The target was a type II toxin-antitoxin system RelE/ParE family toxin from Halobacteria, possibly a single domain of it.

Target sequence: MPLTVSEVTLHTEYVFSDLSSSKFSDQDKEDVLDDVDELREQLTTWNRYLNQSLGTLTTDGPHTVYRRRVGDLRSYFVRDGDTLWCIGVGERKNTYDRDLDKIIKRADTL

Starting nanobody, numbered sequentially along the chain: QVQLVESGGGLVQAEGSLRLSCLVSGDLSNALLAGWYRQAPGKQREFVARILLDGSTSYADSVRGRFTISKDNSKKTLYLQMGSLQPEDTAVYYCRLIDRRFYWGQGTQVTVSS

Structure prediction before any mutation:
């Protein structure tokens, strides 16, 4: 069954931590935030399914991790009920394994 | 829900100054981004200035050196001090806030006469 959400929400502490610890420009940071807003519109205003707007990463645990490319960056999401949470940002050049450990630990805290 | 209410717009002569205010009904101090955008008639909305959560500020090239963004967390207010105004600055100015969610104000008109 295709999945939808009614909300897209930023985890301010996790997103801020990632954006502050990277060497990304202020423009890169705004581009990520603008992209999450565009995603929110696609999913909640235009009612697209998650897999129409996001890539999916296979994990060994209970979480499905979604990801989205933004220039040289990658944003990460998990679904909690009817809410899609943006809970991390990484560099596209990093392997998924490097980012994924962080994202799964964060998802456990939701 | 967070609401954003802009004020301080109006008619001003070229080389004049205005200060725009944006009253935030929510949490301004922890916003990931607070900023100002503008839209002139027949044009797309464009970035003017922003403050990120770490306090860093950025400006569009067209306003750098003339405009200053600031915020007062105790008053829940975001400001745009606009100096050396030119007719090309004429636009509706919008406040934007990003915290856990995304918000836009309704806009305030700035008109600069020659």
């Amino acid at each position: 069954m295709p999945l939808t959400v009614s909300e897209v929400t930023l985890h301010t502490e996790y997103v801020f931590s990632d954006l502050s610890s990277s060497k990304f420009s202020d423009q890169d940071k705004e581009d990520v935030l603008d992209d999450v807003d565009e995603l929110r519109e696609q999913l909640t205003t235009w009612n697209r399914y998650l897999n129409q707007s996001l890539g999916t990463l296979t994990t060994d645990g209970p979480h499905t991790v979604y990801r989205r490319r933004v220039g040289d960056l990658r944003s990460y999401f998990v679904r909690d009920g009817d809410t899609l949470w943006c809970i991390g940002v990484g560099e596209r050049k990093n392997t998924y394994d490097r980012d994924l450990d962080k994202i799964i630990k964060r998802a456990d805290t939701l | 829900q967070v609401q954003l209410v802009e004020s301080g717009g109006g008619l001003v002569q070229a080389e004049g100054s205005l200060r725009l205010s944006c009253l935030v009904s929510g949490d301004l101090s922890n916003a990931l981004l607070a900023g100002w955008y503008r839209q002139a008639p027949g044009k797309q909305r464009e970035f003017v200035a922003r403050i990120l959560l770490d306090g860093s500020t950025s400006y569009a090239d067209s306003v750098r050196g003339r405009f200053t963004i600031s915020k007062d967390n105790s008053k829940k207010t975001l400001y745009l001090q606009m100096g050396s105004l030119q007719p090309e600055d004429t636009a509706v100015y919008y406040c934007r806030l990003i915290d856990r969610r995304f918000y836009w104000g309704q806009g305030t008109q700035v008109t600069v006469s020659s």

All structures and binding effects here came from computation, not measurement.

## Trial 1

Arg96Leu/Phe102Val altered two CDR3 residues of the starting design, the first reference. Arg96 had formed salt bridges with target Asp34 and Asp37, while Phe102 lay against target Leu10, Val36, Asp37 and Arg40. The pair was predicted to be strongly deleterious. No reliable complex emerged; lost charge pairing, lost aromatic bulk or both could have been responsible.

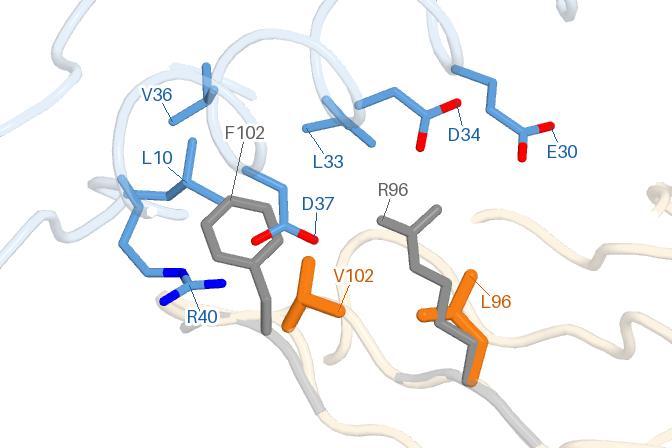
Arg96Leu/Phe102Val overlaid on the reference pose, with old side chains gray, new ones orange and target residues, including Leu10, Asp34 and Asp37, blue. Here and below, any dashes link polar atoms that lie close in one sampled model; only those that persist from model to model count as bonds in the text.

## Trial 2

Ser58Leu enlarged a CDR2 residue that had only grazed target Asp26. The variant was less likely to bind, by the model. Leucine reached Asp26, but binder Leu52 lost that contact and binder Leu32 left target Leu10, suggesting that the extra bulk shifted the fit.

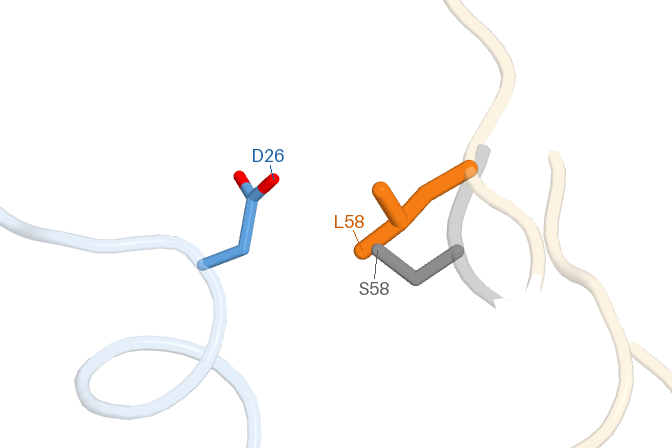
Ser58Leu beside target Asp26.

## Trial 3

Arg96Ile/Arg100Val replaced two CDR3 arginines. Arg96 had paired with target Asp34 and Asp37; Arg100 had touched target Thr9 and Trp85 and made a backbone-to-backbone hydrogen bond with target Leu10. The combination was predicted to be highly damaging. Its placement was uncertain, possibly because isoleucine could not balance the aspartates' charge, though valine may have contributed.

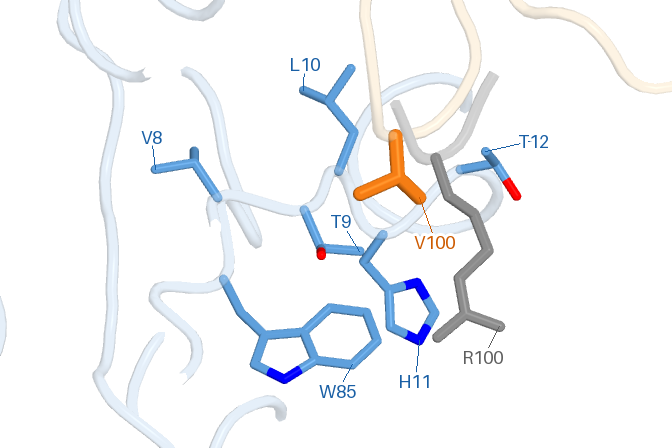
Arg100Val overlaid on the reference pose, near target Thr9, Leu10 and Trp85.

## Trial 4

In Leu33Phe/Leu53Ile, the original CDR1 Leu33 had rested against the target's own Leu33, and CDR2 Leu53 against target Phe16. Together the substitutions were predicted to be deleterious. Both kept their partners, and binder Phe47 gained target Glu30. However, binder Asp54 lost its salt bridge to target Lys29, and binder Leu32 and Leu52 left target Leu10 and Asp26, respectively. Either new shape may have disturbed the seating.

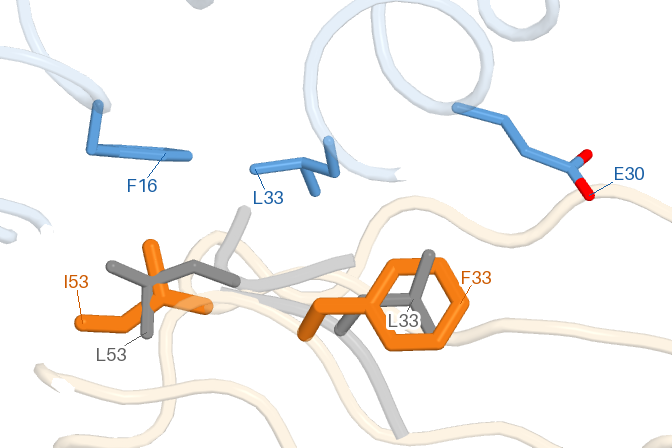
Leu33Phe/Leu53Ile with target Phe16, Glu30 and Leu33.

## Trial 5

Phe102Tyr added a hydroxyl to the CDR3 ring lying against target Leu10, Val36, Asp37 and Arg40. The model made this variant less likely to bind. Tyrosine touched target Leu33 and hydrogen-bonded to its backbone but lost Arg40, while binder Leu32 and Leu52 again left target Leu10 and Asp26. Accommodating the hydroxyl probably cost more packing than the bond repaid.

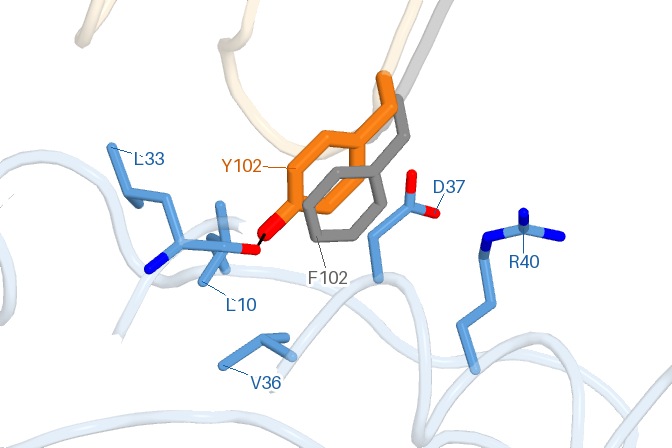
Phe102Tyr among target Leu10, Leu33, Val36, Asp37 and Arg40.

## Trial 6

Ser56Tyr replaced a CDR2 serine at the fringe of target Asp26. It was predicted to be neutral, and the reference stayed unchanged. Tyrosine leaned against Asp26 and hydrogen-bonded to it, but binder Leu52 lost its contact there, an apparently even trade.

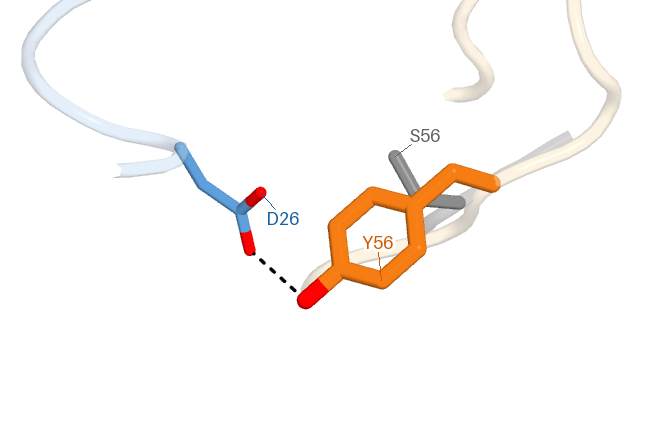
Ser56Tyr beside target Asp26.

## Trial 7

Leu53Gly removed the CDR2 side chain that had met target Phe16. This was predicted to be beneficial, and the variant became the reference. Glycine scarcely reached Phe16, but binder Leu32 gained target Val15. Trimming the loop may have let CDR1 settle further into this hydrophobic patch.

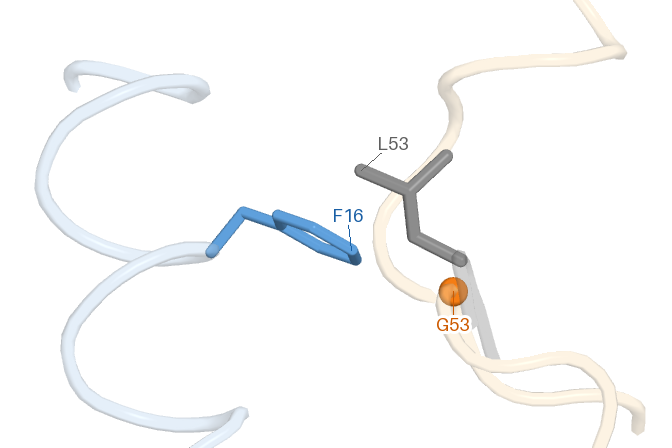
Leu53Gly near target Phe16.

## Trial 8

Leu32Val/Arg101Ser shortened residues in CDR1 and CDR3. Leu32 had nestled among target Leu10, Thr12, Val15, Phe16 and Leu33, and Arg101 had formed a salt bridge with target Glu7. By the model, the variant was much less likely to bind. Valine missed Leu10 and Val15, and serine hardly reached Glu7. Either loss could have outweighed the added packing of binder Arg96 against target Asp37.

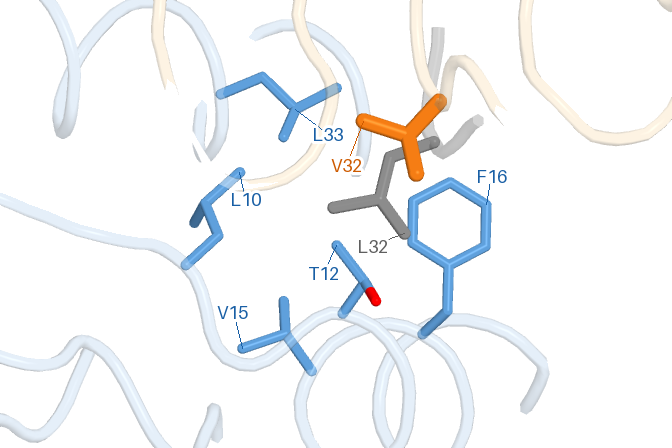
Leu32Val with target Leu10, Thr12, Val15, Phe16 and Leu33.

## Trial 9

Arg50Ile changed a CDR2 residue that had lain against target Glu30 and formed a salt bridge with it. The substitution was predicted to be advantageous and joined Gly53 in the reference. Isoleucine still touched Glu30, as binder Leu33 now did, and binder Arg96 took over the salt bridge. The glutamate thus kept a positive partner, probably with snugger packing around it.

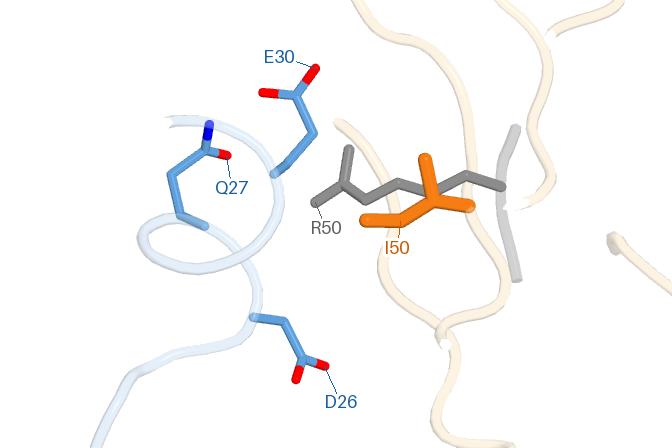
Arg50Ile near target Asp26, Gln27 and Glu30.

## Trial 10

Leu32Tyr put an aromatic residue where CDR1 had met target Leu10, Thr12, Val15, Phe16 and Leu33. Its effect was predicted to be severely deleterious. The model could not place the nanobody with confidence; a rigid ring with a polar tip may have fitted this largely nonpolar patch poorly.

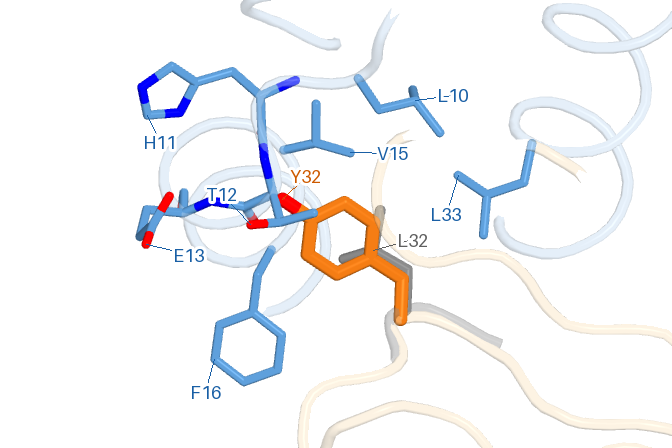
Leu32Tyr overlaid on the reference pose, near target Leu10, Val15, Phe16 and Leu33.

## Trial 11

Ser58Gly removed a CDR2 side chain that by now rested against target Asp26. It was predicted to be very damaging. Glycine made little contact, binder Leu32 lost target Val15, and binder Leu33 and Ile50 lost target Glu30. Framework Phe47 instead met target Gln27 and Glu30, and framework Arg64 paired with Asp26, suggesting that the nanobody had tilted. Serine seemed to suit this spot better than a larger or smaller residue.

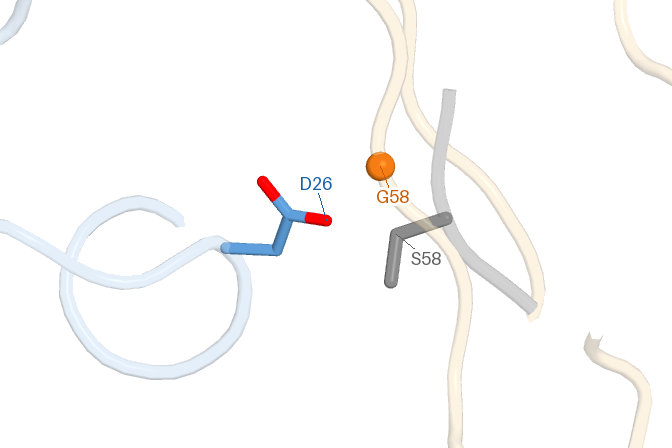
Ser58Gly beside target Asp26.

## Trial 12

Arg96Lys exchanged one positive residue for another where CDR3 had formed salt bridges with target Glu30, Asp34 and Asp37. The variant was far less likely to bind, by the model. No dependable pose was found. Charge alone seemed insufficient, perhaps because arginine's broad guanidinium group can span several carboxylates better than lysine's amine.

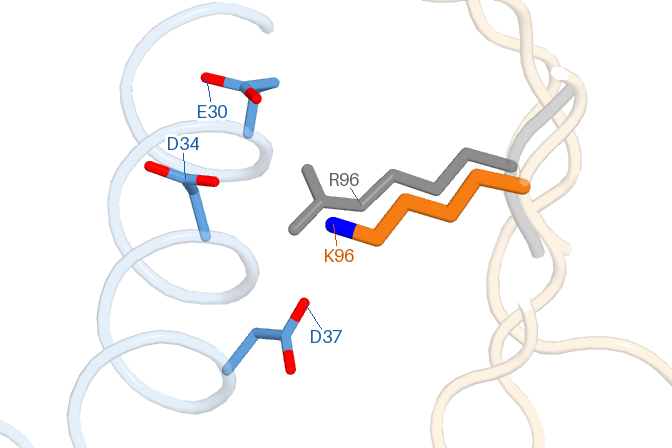
Arg96Lys with target Glu30, Asp34 and Asp37.

## Trial 13

Ile50Leu/Arg101His changed the CDR2 residue touching target Glu30 and the CDR3 residue paired with target Glu7. The result was predicted to be deleterious. Leucine kept the Glu30 contact, while histidine touched Glu7 and hydrogen-bonded to it and to target Thr9. These bonds may not have replaced the salt bridge, although leucine's different branching could also have mattered.

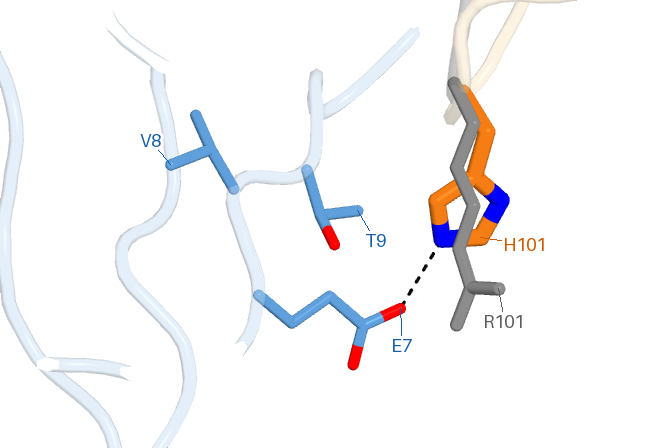
Arg101His with target Glu7, Val8 and Thr9.

## Trial 14

Ser56Asn/Phe102Lys replaced the CDR2 serine, now hydrogen-bonded to target Asp26, and the CDR3 ring against target Leu10, Val36, Asp37 and Arg40. The pair was predicted to be heavily damaging. The complex was too uncertain to read contacts from. A charge beside Leu10 and Val36 was a plausible cause, but the asparagine was not tested alone.

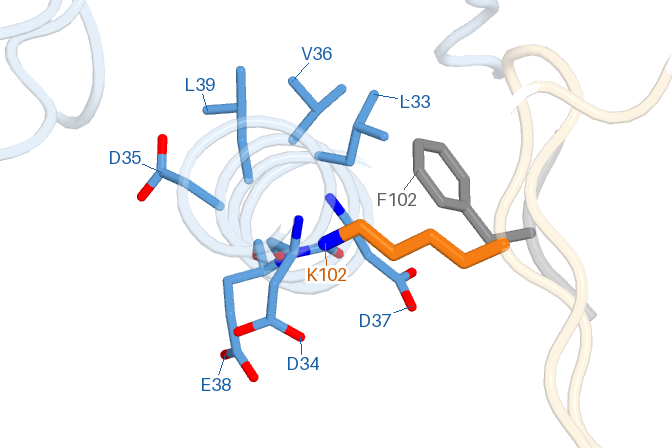
Phe102Lys overlaid on the reference pose, near target Leu33, Val36 and Asp37.

## Trial 15

Leu32Arg introduced a long, charged side chain where CDR1 had contacted target Leu10, Thr12, Val15, Phe16 and Leu33. The model rated it much less likely to bind. No convincing arrangement appeared, presumably because arginine had the wrong shape for the patch and its charge would be costly to bury.

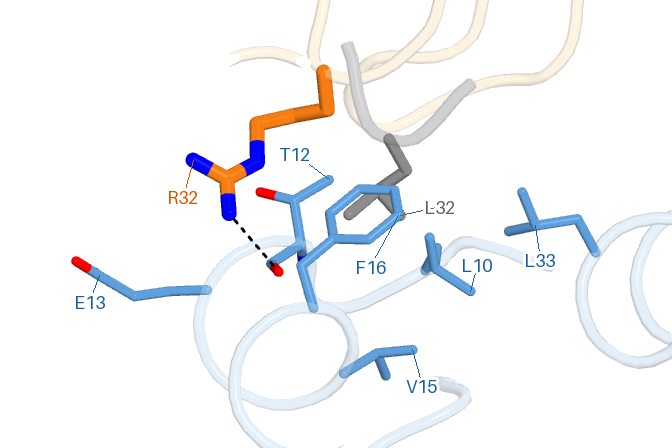
Leu32Arg near target Leu10, Val15, Phe16 and Leu33.

## Trial 16

Leu32Phe/Arg101Gln changed the CDR1 leucine in that same patch and the CDR3 arginine paired with target Glu7. This was predicted to be strongly deleterious. Phenylalanine kept target Leu10, Phe16 and Leu33 but missed Thr12 and Val15, and glutamine offered Glu7 only a hydrogen bond. Binder Leu33, Leu52 and Asp54 lost their links to target Glu30, Asp26 and Lys29, respectively, though binder Phe47 reached Glu30 and binder Ser58 hydrogen-bonded to Asp26. The ring may have displaced neighboring loops, but its effect could not be separated from glutamine's.

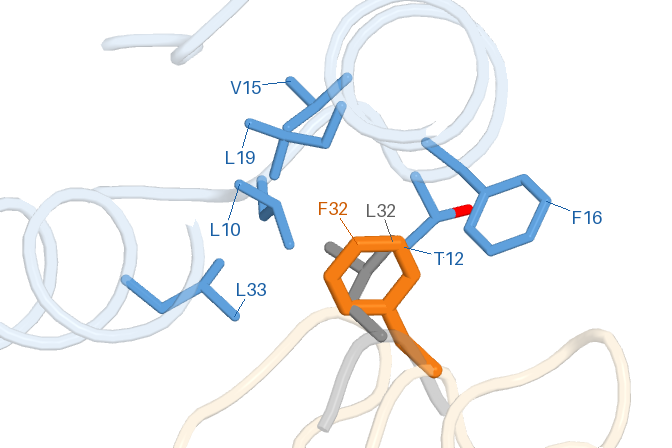
Leu32Phe with target Leu10, Thr12, Val15, Phe16 and Leu33.

## Trial 17

Ala34Leu/Arg100Ala enlarged a CDR1 residue with no lasting target contact and shortened one in CDR3. Arg100 had touched target Thr9 and Thr12 and hydrogen-bonded, backbone to backbone, with target Leu10. The pair was predicted to be beneficial and was carried forward. Alanine kept only the backbone bond, suggesting that the arginine side chain was dispensable, and Leu34 still made no steady target contact. The contacts did not explain the gain, and neither substitution could be credited alone.

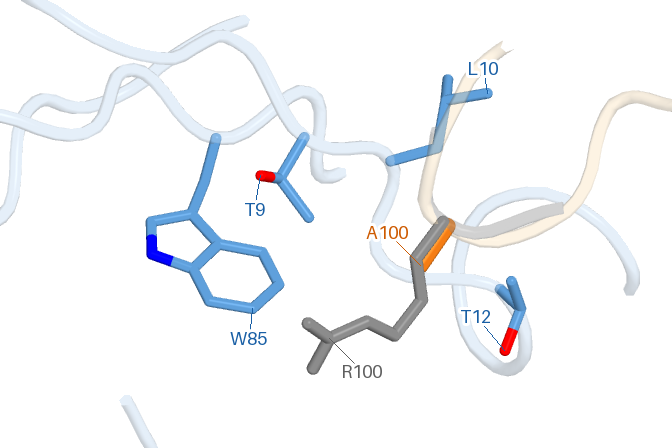
Arg100Ala with target Thr9, Leu10, Thr12 and Trp85.

## The design and its target

The best design carried Ala34Leu/Arg50Ile/Leu53Gly/Arg100Ala. By the model, it was far more likely to bind than the starting nanobody, and its interface was predicted with confidence.

Final sequence: QVQLVESGGGLVQAEGSLRLSCLVSGDLSNALLLGWYRQAPGKQREFVAIILGDGSTSYADSVRGRFTISKDNSKKTLYLQMGSLQPEDTAVYYCRLIDARFYWGQGTQVTVSS

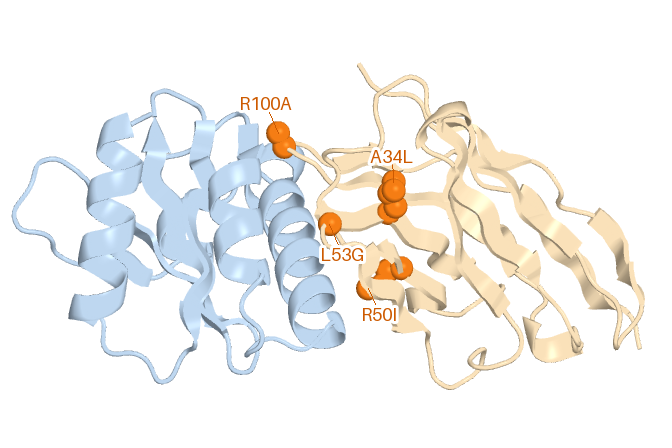
The whole final complex, with the target pale blue, the binder pale orange and side chains differing from the start as orange spheres.

The predictions favored well-fitted nonpolar side chains on the target's hydrophobic surface: leucine at binder position 32 against target Leu10, Val15, Phe16 and Leu33, and phenylalanine at binder position 102 against target Leu10 and Val36. Binder Leu33 and Ile98 also covered target Leu33. Every variant that changed the size or polarity of position 32 or 102 fared worse, though several carried another substitution.

On the acidic helix, they favored arginine at binder position 96, facing target Asp34 and Asp37, with even lysine best avoided. Target Glu30 was suited by binder Ile50 and a hydrogen bond from framework Tyr37, and target Lys29 paired with binder Asp54. Near target Asp26, serine was preferred at binder position 58, while position 56 tolerated tyrosine. Glycine was favored over leucine at binder position 53.

Along the target's strand, binder position 100 held its backbone bond to Leu10 with only an alanine. Arg101 was retained, but its importance remained uncertain: it was never changed alone, and its salt bridge to target Glu7 was absent from the final model. Overall, the predictions favored preserving the fit around binder Leu32, Arg96 and Phe102 over adding bulk or hydrogen bonds at the expense of existing packing.